A helical minibinder against a Rho GTPase from Heterostelium pallidum

The site on this Rho GTPase from Heterostelium pallidum posed a problem of mixed chemistry. Leucine, proline and aromatic side chains lay beside arginine, histidine and threonine, so a binder had to cover nonpolar surface while accommodating charged and hydrogen-bonding groups. Every structure, gain, loss and neutral effect described here was estimated by computation, not measured.

Target sequence: MISVKCVVIGDKSVGKTSILSAYTNNFFPTGEDLTHQDFQYFTNTIVDGRPYHFDLWDTIYTGNETYDRLRPLCYPGTAVFLVCFSTISPPTFESVSTKWIKELKRHAPKVPIILVGTKIDTRDDTEVLDCLKEKGVVPITYQQGLAKLKEIRAHKYMECSALTQEGLKNVFDEAVRSVVHPPIKKNTCIII

Starting minibinder, 63 residues: QRILRLYIRLFRQFFDRRKRTRDSDPDFNRFFELNKEDYKDVLKELIDLNPEIRELYDELRRQ

A model of the two together, with the target as the first chain:
């Protein structure tokens, strides 16, 4: 069974832990202790009829400059990154280009990237939209996500909701596909 | 503090991978050289928080 290391990245509150928890809901400890093991999730999945062992990493964005400088220690051996932003938070969308892509290009330049817009259930919620309008905030559209994909030259743009599970499995299936590429002639990304 | 324990573990994996690969993994070697000075600075900032941090700092300096 091929093992795929997938690291999930993005600003605080884009829902990184939520999408990992919702995806893996039947198989994982959810302990409050922030030990080394609390930030890794292990699951088996089947993608296009083939079994894979997922090694899923949540990453900490603490706001503490010292600890945040250490985050690239998670990156060696990564087969694919999920770079996440919240569709109801334009600053997290801007961070994709101004922070996260720069960090990944610096530390892991050859690794495929899936750009993920999260919380799409809130983009259609009238109470949330009214609250955002009062703050002068406009949600990120699918078209804006596609434009960002081209700008950063990521592998694919996907949207999901951890709450409703819409698109959620497809994000992780596409992460596996980015590593193995049907038909498979090269295994350079899947041996990590 | 709990975050500190995570990074101590990751640093040990970082050094273990360095020993296992030496220069046979050019992508990891690039990562190691890119980060080692910055990580020395970070470990020095944290050095009084946990005696394992001092061990990690001393190890990194030997590289």
């Amino acid at each position: 069974m091929i093992s795929v290391k997938c690291v999930v990245i993005g600003d605080k509150s884009v829902g990184k832990t939520s999408i990992l928890s919702a995806y893996t809901n039947n198989f994982f400890p959810t302990g409050e202790d922030l030990t080394h093991q609390d930030f890794q999730y292990f699951t088996n999945t089947i993608v296009d009829g083939r079994p894979y062992h997922f090694d899923l990493w949540d990453t900490i964005y603490t706001g503490n400059e010292t600890y945040d400088r250490l985050r690239p220690l998670c990156y060696p051996g990564t087969a694919v990154f999920l770079v996440c932003f919240s569709t109801i938070s334009p600053p997290t969308f801007e961070s994709v280009s101004t922070k996260w892509i720069k960090e990944l290009k610096r530390h892991a330049p050859k690794v495929p990237i899936i750009l993920v817009g999260t919380k799409i259930d809130t983009r259609d919620d009238t109470e949330v939209l009214d609250c955002l309008k009062e703050k002068g905030v406009v949600p990120i559209t699918y078209q804006q996500g596609l434009a960002k994909l081209k700008e950063i030259r990521a592998h694919k743009y996907m949207e999901c909701s951890a709450l409703t599970q819409e698109g959620l499995k497809n994000v992780f299936d596409e992460a596996v596909r980015s590593v193995v590429h049907p038909p498979i002639k090269k295994n350079t990304c899947i041996i990590i | 503090q709990r975050i500190l324990r995570l990074y101590i573990r990751l640093f040990r994996q970082f050094f273990d991978r360095r020993k296992r690969t030496r220069d046979s993994d050019p992508d990891f070697n690039r990562f190691f050289e890119l980060n080692k000075e910055d990580y020395k600075d970070v470990l020095k900032e944290l050095i009084d928080l946990n005696p394992e941090i001092r061990e990690l700092y001393d190890e990194l300096r030997r590289q």

The binder's first helix lay across target Phe39, Trp57 and Ile60 and the helical stretch from Tyr67 to Leu73. Its second helix ran from target Lys110, Arg106 and His107, past Pro76 and Pro72, to Arg69 and Thr66. Each round made swaps in the working design, the best binder so far, and was compared with it.

Round 1 introduced p.Arg30Val/p.Asn35Gln and ranked far worse. Binder Arg30 had hydrogen-bonded to the backbone of target Arg106 and rested on Pro109, while binder Asn35 had bonded to target His107. Neither replacement held a stable contact, and binder Asp27 lost its salt bridge to target Lys110. Valine has no side-chain donor, and the longer glutamine may have misplaced its amide.

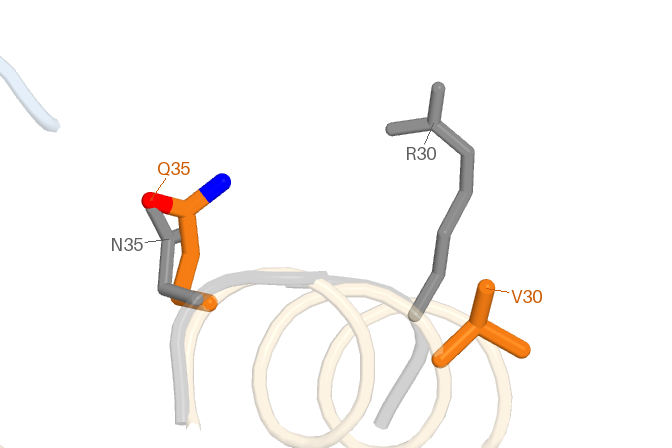
The p.Arg30Val/p.Asn35Gln swaps, with the old binder laid onto the new pose, old side chains gray and new ones orange; no target residue (otherwise blue) is close enough to be drawn. Only one of the repeated predictions is pictured each time, with dashes for its possible hydrogen bonds; the text counts only contacts that most of the models share.

In round 2, p.Leu4Met/p.Leu10Tyr/p.Arg17Leu/p.Leu46Arg was predicted to impair binding. In the first helix, Tyr10 kept leucine's contacts with target Trp57 and Leu73, reached Cys74 and bonded to the Asp58 backbone. Binder Met4 settled on target Tyr67, and binder Leu17 still met target Pro76. In the second helix, however, Arg46 lost target Tyr67 and Glu45 lost its bond to target Thr66, which may have outweighed those gains.

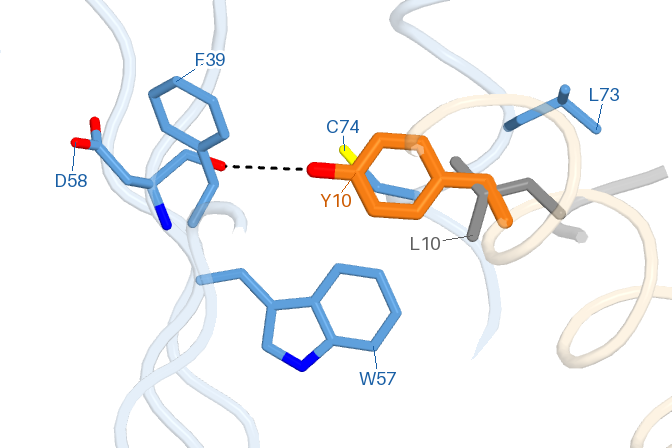
The p.Leu10Tyr swap beside target Trp57, Asp58, Leu73 and Cys74.

With p.Arg17Lys/p.Arg30Lys in round 3, predicted binding was much weaker, and the binder could not be placed reliably. The arginines had contacted target Pro76 and the Arg106 backbone, respectively. Lysine keeps the charge but lacks the flat guanidinium group, so shape or hydrogen-bond geometry may have mattered.

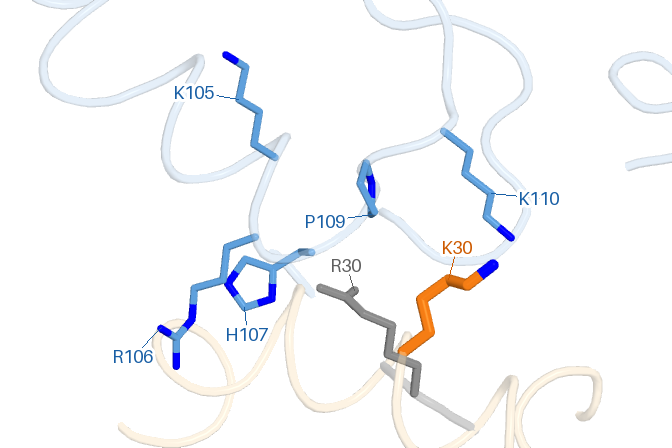
The p.Arg30Lys swap laid onto the earlier design's pose, near target Arg106, His107 and Pro109.

The modelled interface deteriorated sharply under p.Asp27Glu/p.Phe31Trp in round 4. Binder Phe31 had touched target Pro72, Pro76 and His107, whereas tryptophan retained only Pro76. Binder Glu27 failed to keep the salt bridge to target Lys110, and binder Tyr7 came away from target Tyr67. Losses on both helices suggested a shifted fit in this sequence.

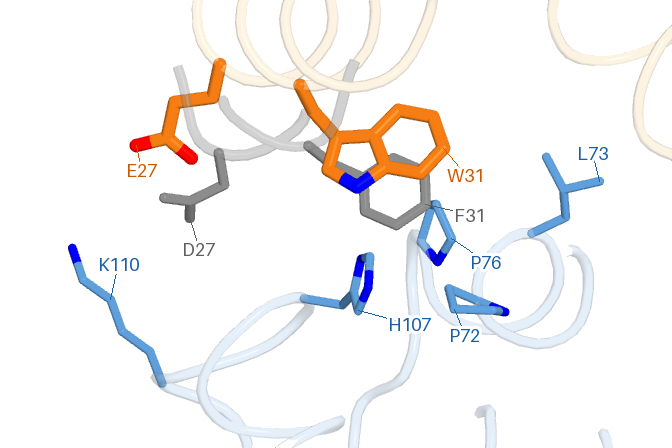
The p.Asp27Glu/p.Phe31Trp swaps with target Pro72, Pro76, His107 and Lys110.

Round 5, p.Asp27Glu/p.Tyr39Phe, ranked better. This time binder Glu27 preserved the salt bridge to target Lys110. Binder Phe39 gave up tyrosine's hydrogen bond to the backbone of target Leu73, but kept its packing on Leu70 and Leu73 and added Pro72. A ring without a hydroxyl plausibly suited this nonpolar patch, although neither swap was tested alone. Both entered the working design.

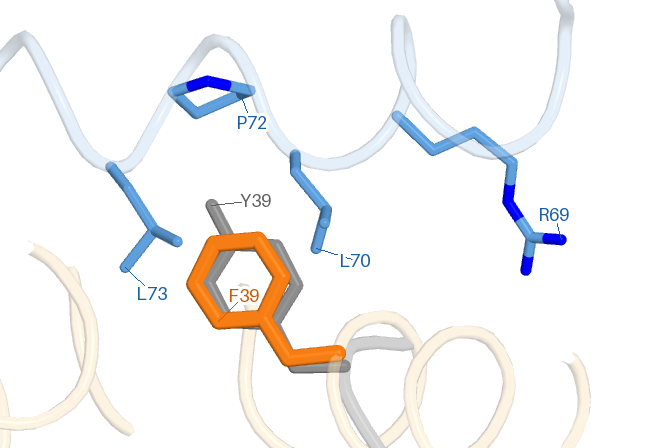
The p.Tyr39Phe swap among target Arg69, Leu70, Pro72 and Leu73.

The swaps of round 6, p.Arg9Lys/p.Phe31Ser/p.Leu34Lys/p.Phe39Leu, were computed to be highly unfavorable and yielded no dependable pose. They removed both binder rings from target Pro72, put a positive charge where binder Leu34 had met target Arg106 and His107, and altered the residue bonded to target Gln40. Lost nonpolar coverage and charge repulsion were both possible causes.

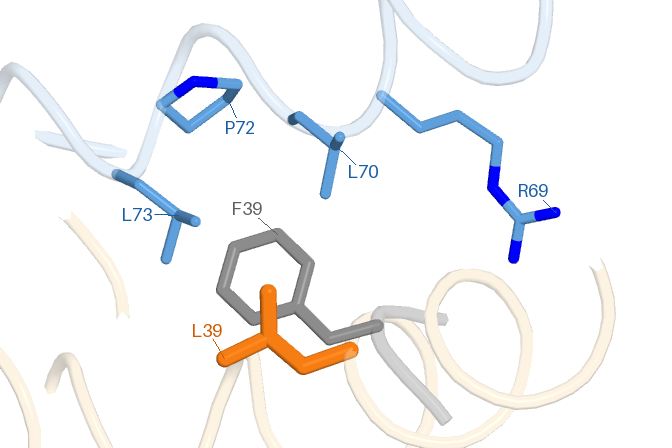
The p.Phe39Leu swap beside target Leu70, Pro72 and Leu73.

Predicted binding was weaker with p.Leu6Met/p.Phe28Tyr in round 7. In the first helix, Met6 kept target Phe39 but lost leucine's contact with target Asp38. Binder Tyr28 lay on target Pro76 as phenylalanine had. The larger changes were indirect, as binder Tyr7 left target Tyr67 and binder Glu27 left target Lys110.

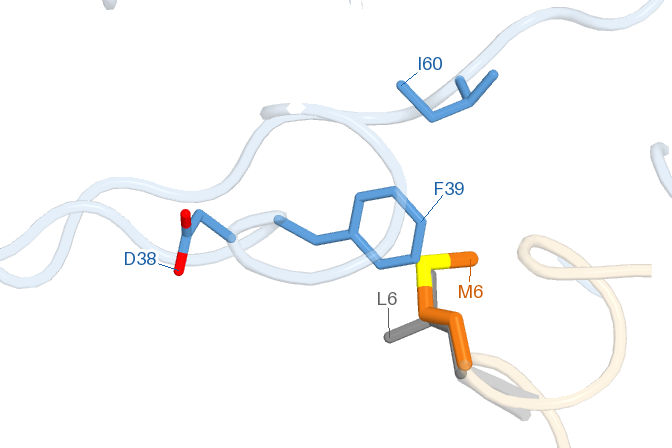
The p.Leu6Met swap near target Asp38, Phe39 and Ile60.

Round 8 brought p.Leu10Ile/p.Phe11Ile/p.Phe14Ile/p.Asp38Glu, which ranked much worse. Binder Ile10 retained target Trp57 and Leu73, and binder Glu38 still paired with target Arg69. Binder Ile11, however, lost target Leu70, and binder Ile14 exchanged target Leu73 for Pro76. Isoleucine is smaller than phenylalanine and less favorable in a helix than leucine, so the first helix probably covered the target's leucines less well.

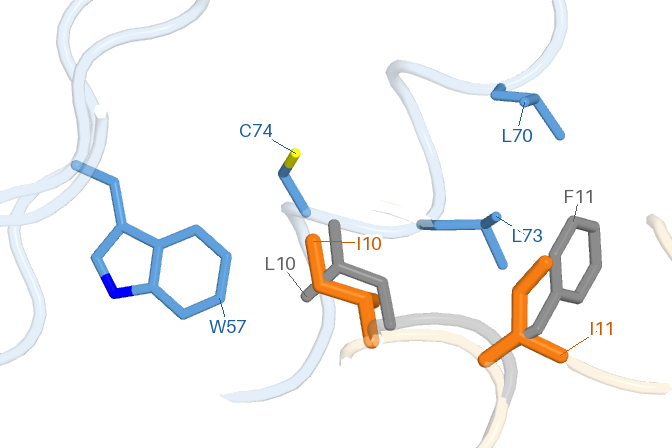
The p.Leu10Ile/p.Phe11Ile swaps facing target Trp57, Leu70 and Leu73.

In round 9, p.Leu4Phe/p.Tyr7His/p.Phe14Leu/p.Asp38Glu was predicted to impair binding severely, leaving the binder's position uncertain. Binder Tyr7 had spanned target Tyr67, Leu70 and Arg71, and binder Phe14 had covered target Leu73. Shrinking both may have weakened the packing, though the added bulk at position 4 or the longer acid near target Arg69 could have contributed.

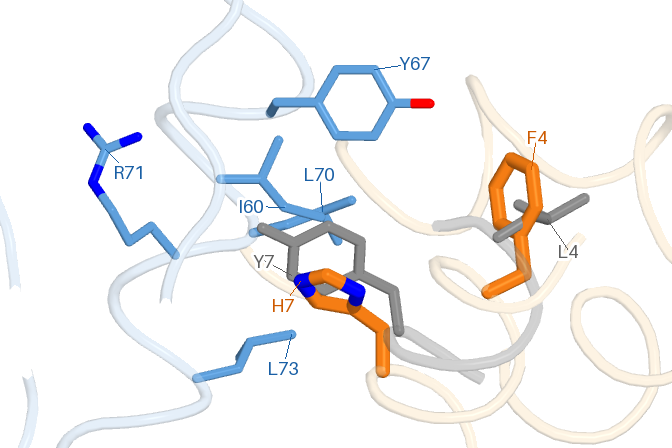
The p.Leu4Phe/p.Tyr7His swaps with target Tyr67, Leu70 and Arg71.

Round 10, p.Ile3Val/p.Leu10Ser/p.Phe28Ser/p.Leu34Gly, also ranked far worse. Binder Val3 traded target Phe39 for Ile60, Ser10 lost target Trp57, and Ser28 and Gly34 no longer held target Pro76, Arg106 or His107. Binder Arg30 let go as well. New contacts from binder Arg2 and Leu6 apparently could not replace so much hydrophobic bulk.

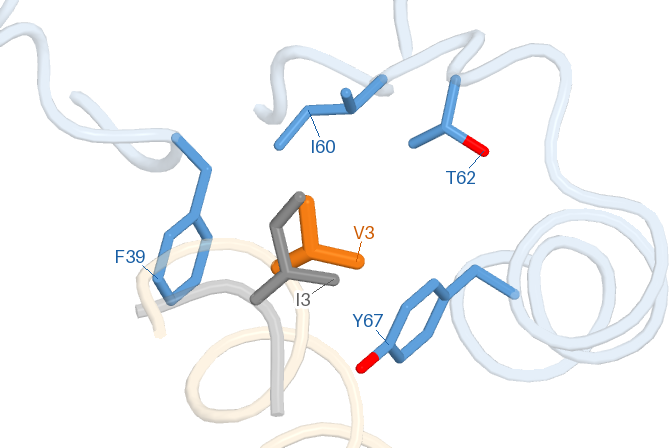
The p.Ile3Val swap near target Phe39, Ile60 and Tyr67.

The pair p.Asn35Gly/p.Phe39Pro made predicted binding far weaker in round 11, and no credible pose emerged. It removed the amide bonded to target His107 and the ring lying on target Leu70, Pro72 and Leu73. Glycine and proline also destabilize helices, so the binder's second helix may itself have suffered.

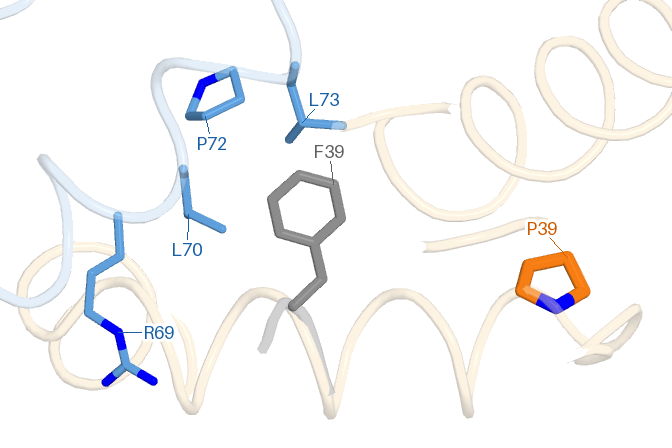
The p.Phe39Pro swap laid onto the earlier design's pose, by target Leu70, Pro72 and Leu73.

Round 12, p.Leu10Phe/p.Asp38Ser, was computed to be unfavorable. Binder Phe10 added target Cys74 to its contacts with Trp57 and Leu73, but binder Ser38 only grazed target Arg69, with which aspartate had formed a salt bridge. Losing that charge pair was a likely cost, although the larger ring could not be ruled out.

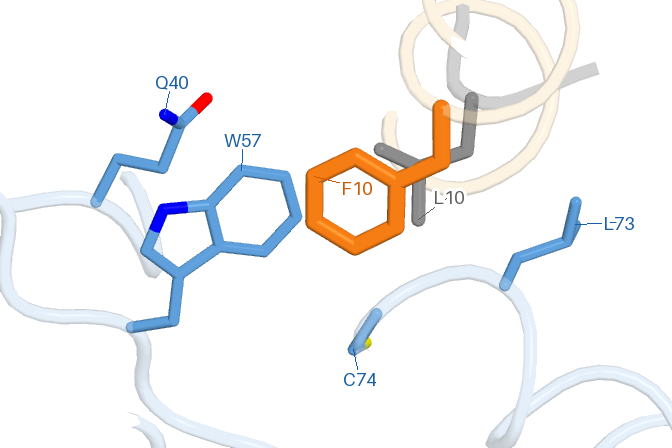
The p.Leu10Phe swap beside target Trp57, Leu73 and Cys74.

With p.Gln1Tyr/p.Phe28Ala/p.Arg30Thr/p.Leu34Ile in round 13, the modelled interface deteriorated greatly. Binder Tyr1 found no lasting partner, and the shorter Ala28 and Thr30 lost target Pro76, Arg106 and Pro109. Binder Ile34 gained a backbone hydrogen bond to target Arg106 but left His107. The salt bridge to target Lys110 also disappeared, and a new one from binder Asp41 to target Arg69 seemed insufficient compensation.

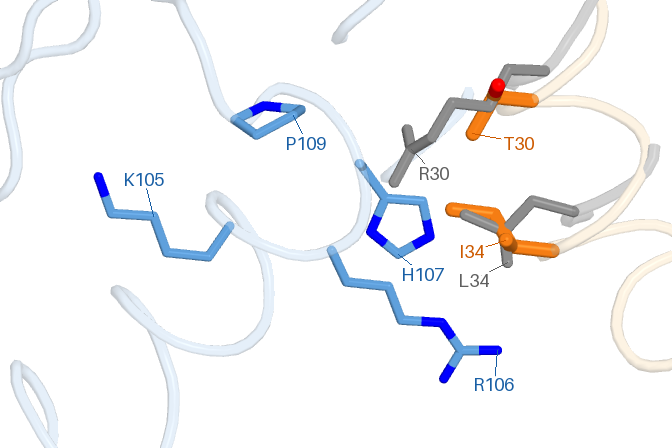
The p.Arg30Thr/p.Leu34Ile swaps near target Arg106, His107 and Pro109.

In round 14, p.Val42Ser/p.Leu46Tyr ranked far worse and gave no trustworthy placement. Binder Val42 had rested on target Thr66, Arg69 and Leu70, with binder Leu46 also on Thr66. One side chain became small and polar and the other bulky, but without a pose their effects could not be separated.

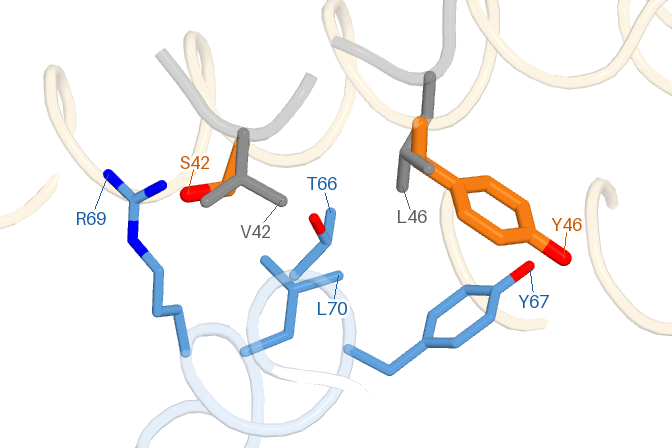
The p.Val42Ser/p.Leu46Tyr swaps laid onto the earlier design's pose, near target Thr66, Tyr67, Arg69 and Leu70.

Round 15, p.Phe31Trp/p.Glu33Asp/p.Asp41Lys/p.Val42Ser, was predicted to improve binding, and all its swaps were carried forward. Binder Ser42 kept valine's packing on target Thr66 and Leu70 while hydrogen-bonding to the Thr66 backbone and to Arg69. Binder Trp31 covered target Pro72, Leu73 and Pro76, giving up His107. Binder Lys41 lay against target Arg69 despite their like charges, and Asp33, like the glutamate before it, made no steady contact. The new bonds and the ring's fit may have offset the loss of binder Glu27 from target Lys110 and binder Phe28 from target Pro76. Since Trp31 and Ser42 had each appeared in a much poorer variant, their value probably depended on the accompanying residues.

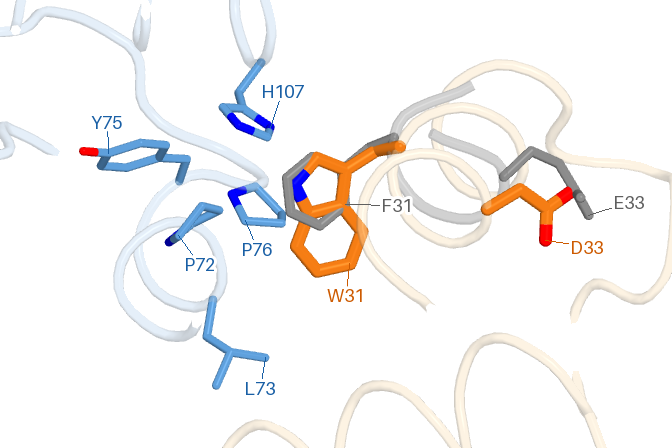
The p.Phe31Trp/p.Glu33Asp swaps with target Pro72, Leu73, Pro76 and His107.

Against this new working design, p.Tyr7His/p.Phe14Leu/p.Leu34Val/p.Leu49Ile ranked worse in round 16. Binder His7 kept target Leu70 but exchanged Leu73 for Tyr67. Binder Leu14 lost target Pro76 and scarcely reached Leu73, Val34 only brushed target Arg106 and His107, and Ile49 lost a marginal contact with target Tyr67. Smaller side chains again seemed to leave target Leu73 poorly covered.

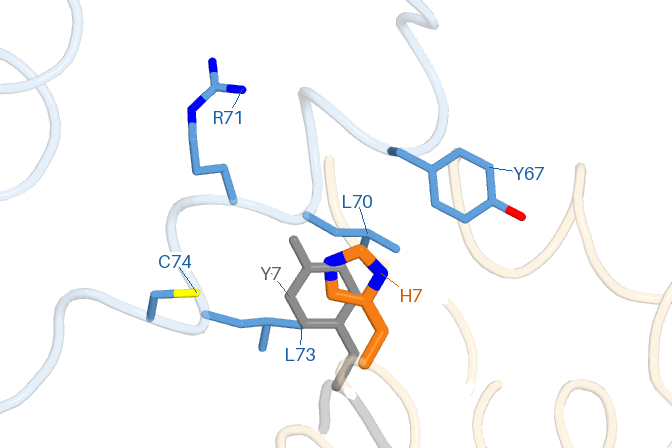
The p.Tyr7His swap beside target Tyr67, Leu70 and Leu73.

Round 17, p.Glu45Asp/p.Leu49Phe, left predicted binding essentially unchanged and was not retained. Binder Asp45 preserved glutamate's hydrogen bond to target Thr66 and salt bridge to Arg69, so either acid appeared able to reach. Binder Phe49 made no stable contact where leucine had made very little.

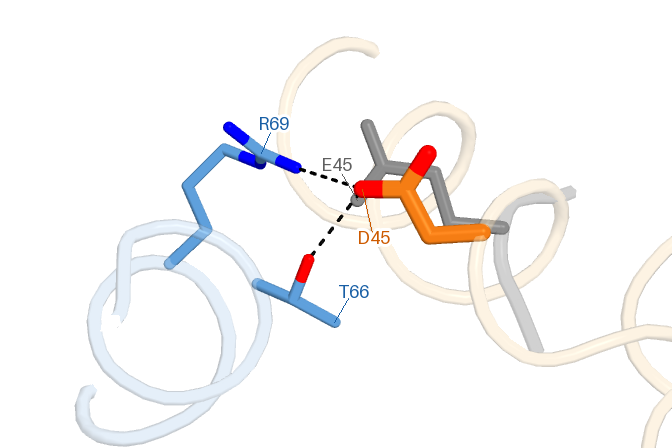
The p.Glu45Asp swap with target Thr66 and Arg69.

The best design was therefore that of round 15, carrying p.Asp27Glu/p.Phe31Trp/p.Glu33Asp/p.Tyr39Phe/p.Asp41Lys/p.Val42Ser. It ranked far better than the start, and its interface was predicted with confidence.

Final sequence: QRILRLYIRLFRQFFDRRKRTRDSDPEFNRWFDLNKEDFKKSLKELIDLNPEIRELYDELRRQ

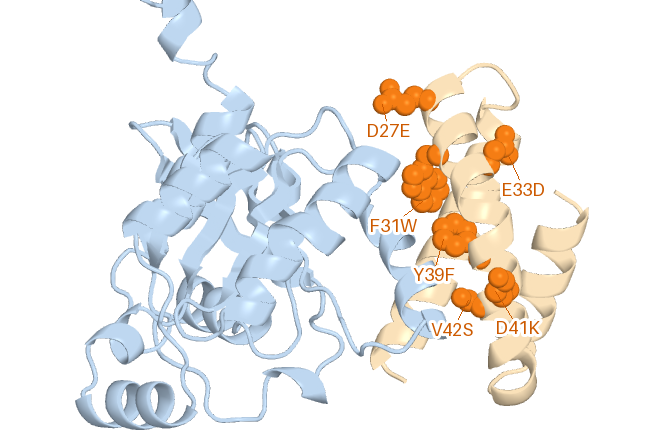
The final complex, with the target pale blue, the binder pale orange and side chains that differ from the start as orange spheres.

Because swaps always came in groups, the preferences at single positions remained inferences. The predictions favored an aromatic cover over target Leu70, Pro72, Leu73 and Pro76, supplied by binder Tyr7, Phe11, Phe14, Trp31 and Phe39. Aliphatic residues flanked it: binder Ile3 and Leu6 on target Phe39, binder Leu10 on target Trp57, binder Leu34 on target Arg106 and His107, and binder Leu46 on target Thr66 and Tyr67.

At the polar margins, the predictions favored binder Asn35 bonded to target His107 and binder Arg9 to target Gln40. Around target Thr66 and Arg69, the best arrangement placed serine at binder position 42, aspartate at 38 and either acid at 45. Every variant lacking binder Arg30 ranked far worse, although that residue made no steady contact in the final design. The computed results argued against shrinking the aromatic cover, cutting flanking hydrophobic residues down to small ones, putting glycine or proline in the second helix, and assuming that an extra contact or a conserved charge was enough to preserve the fit.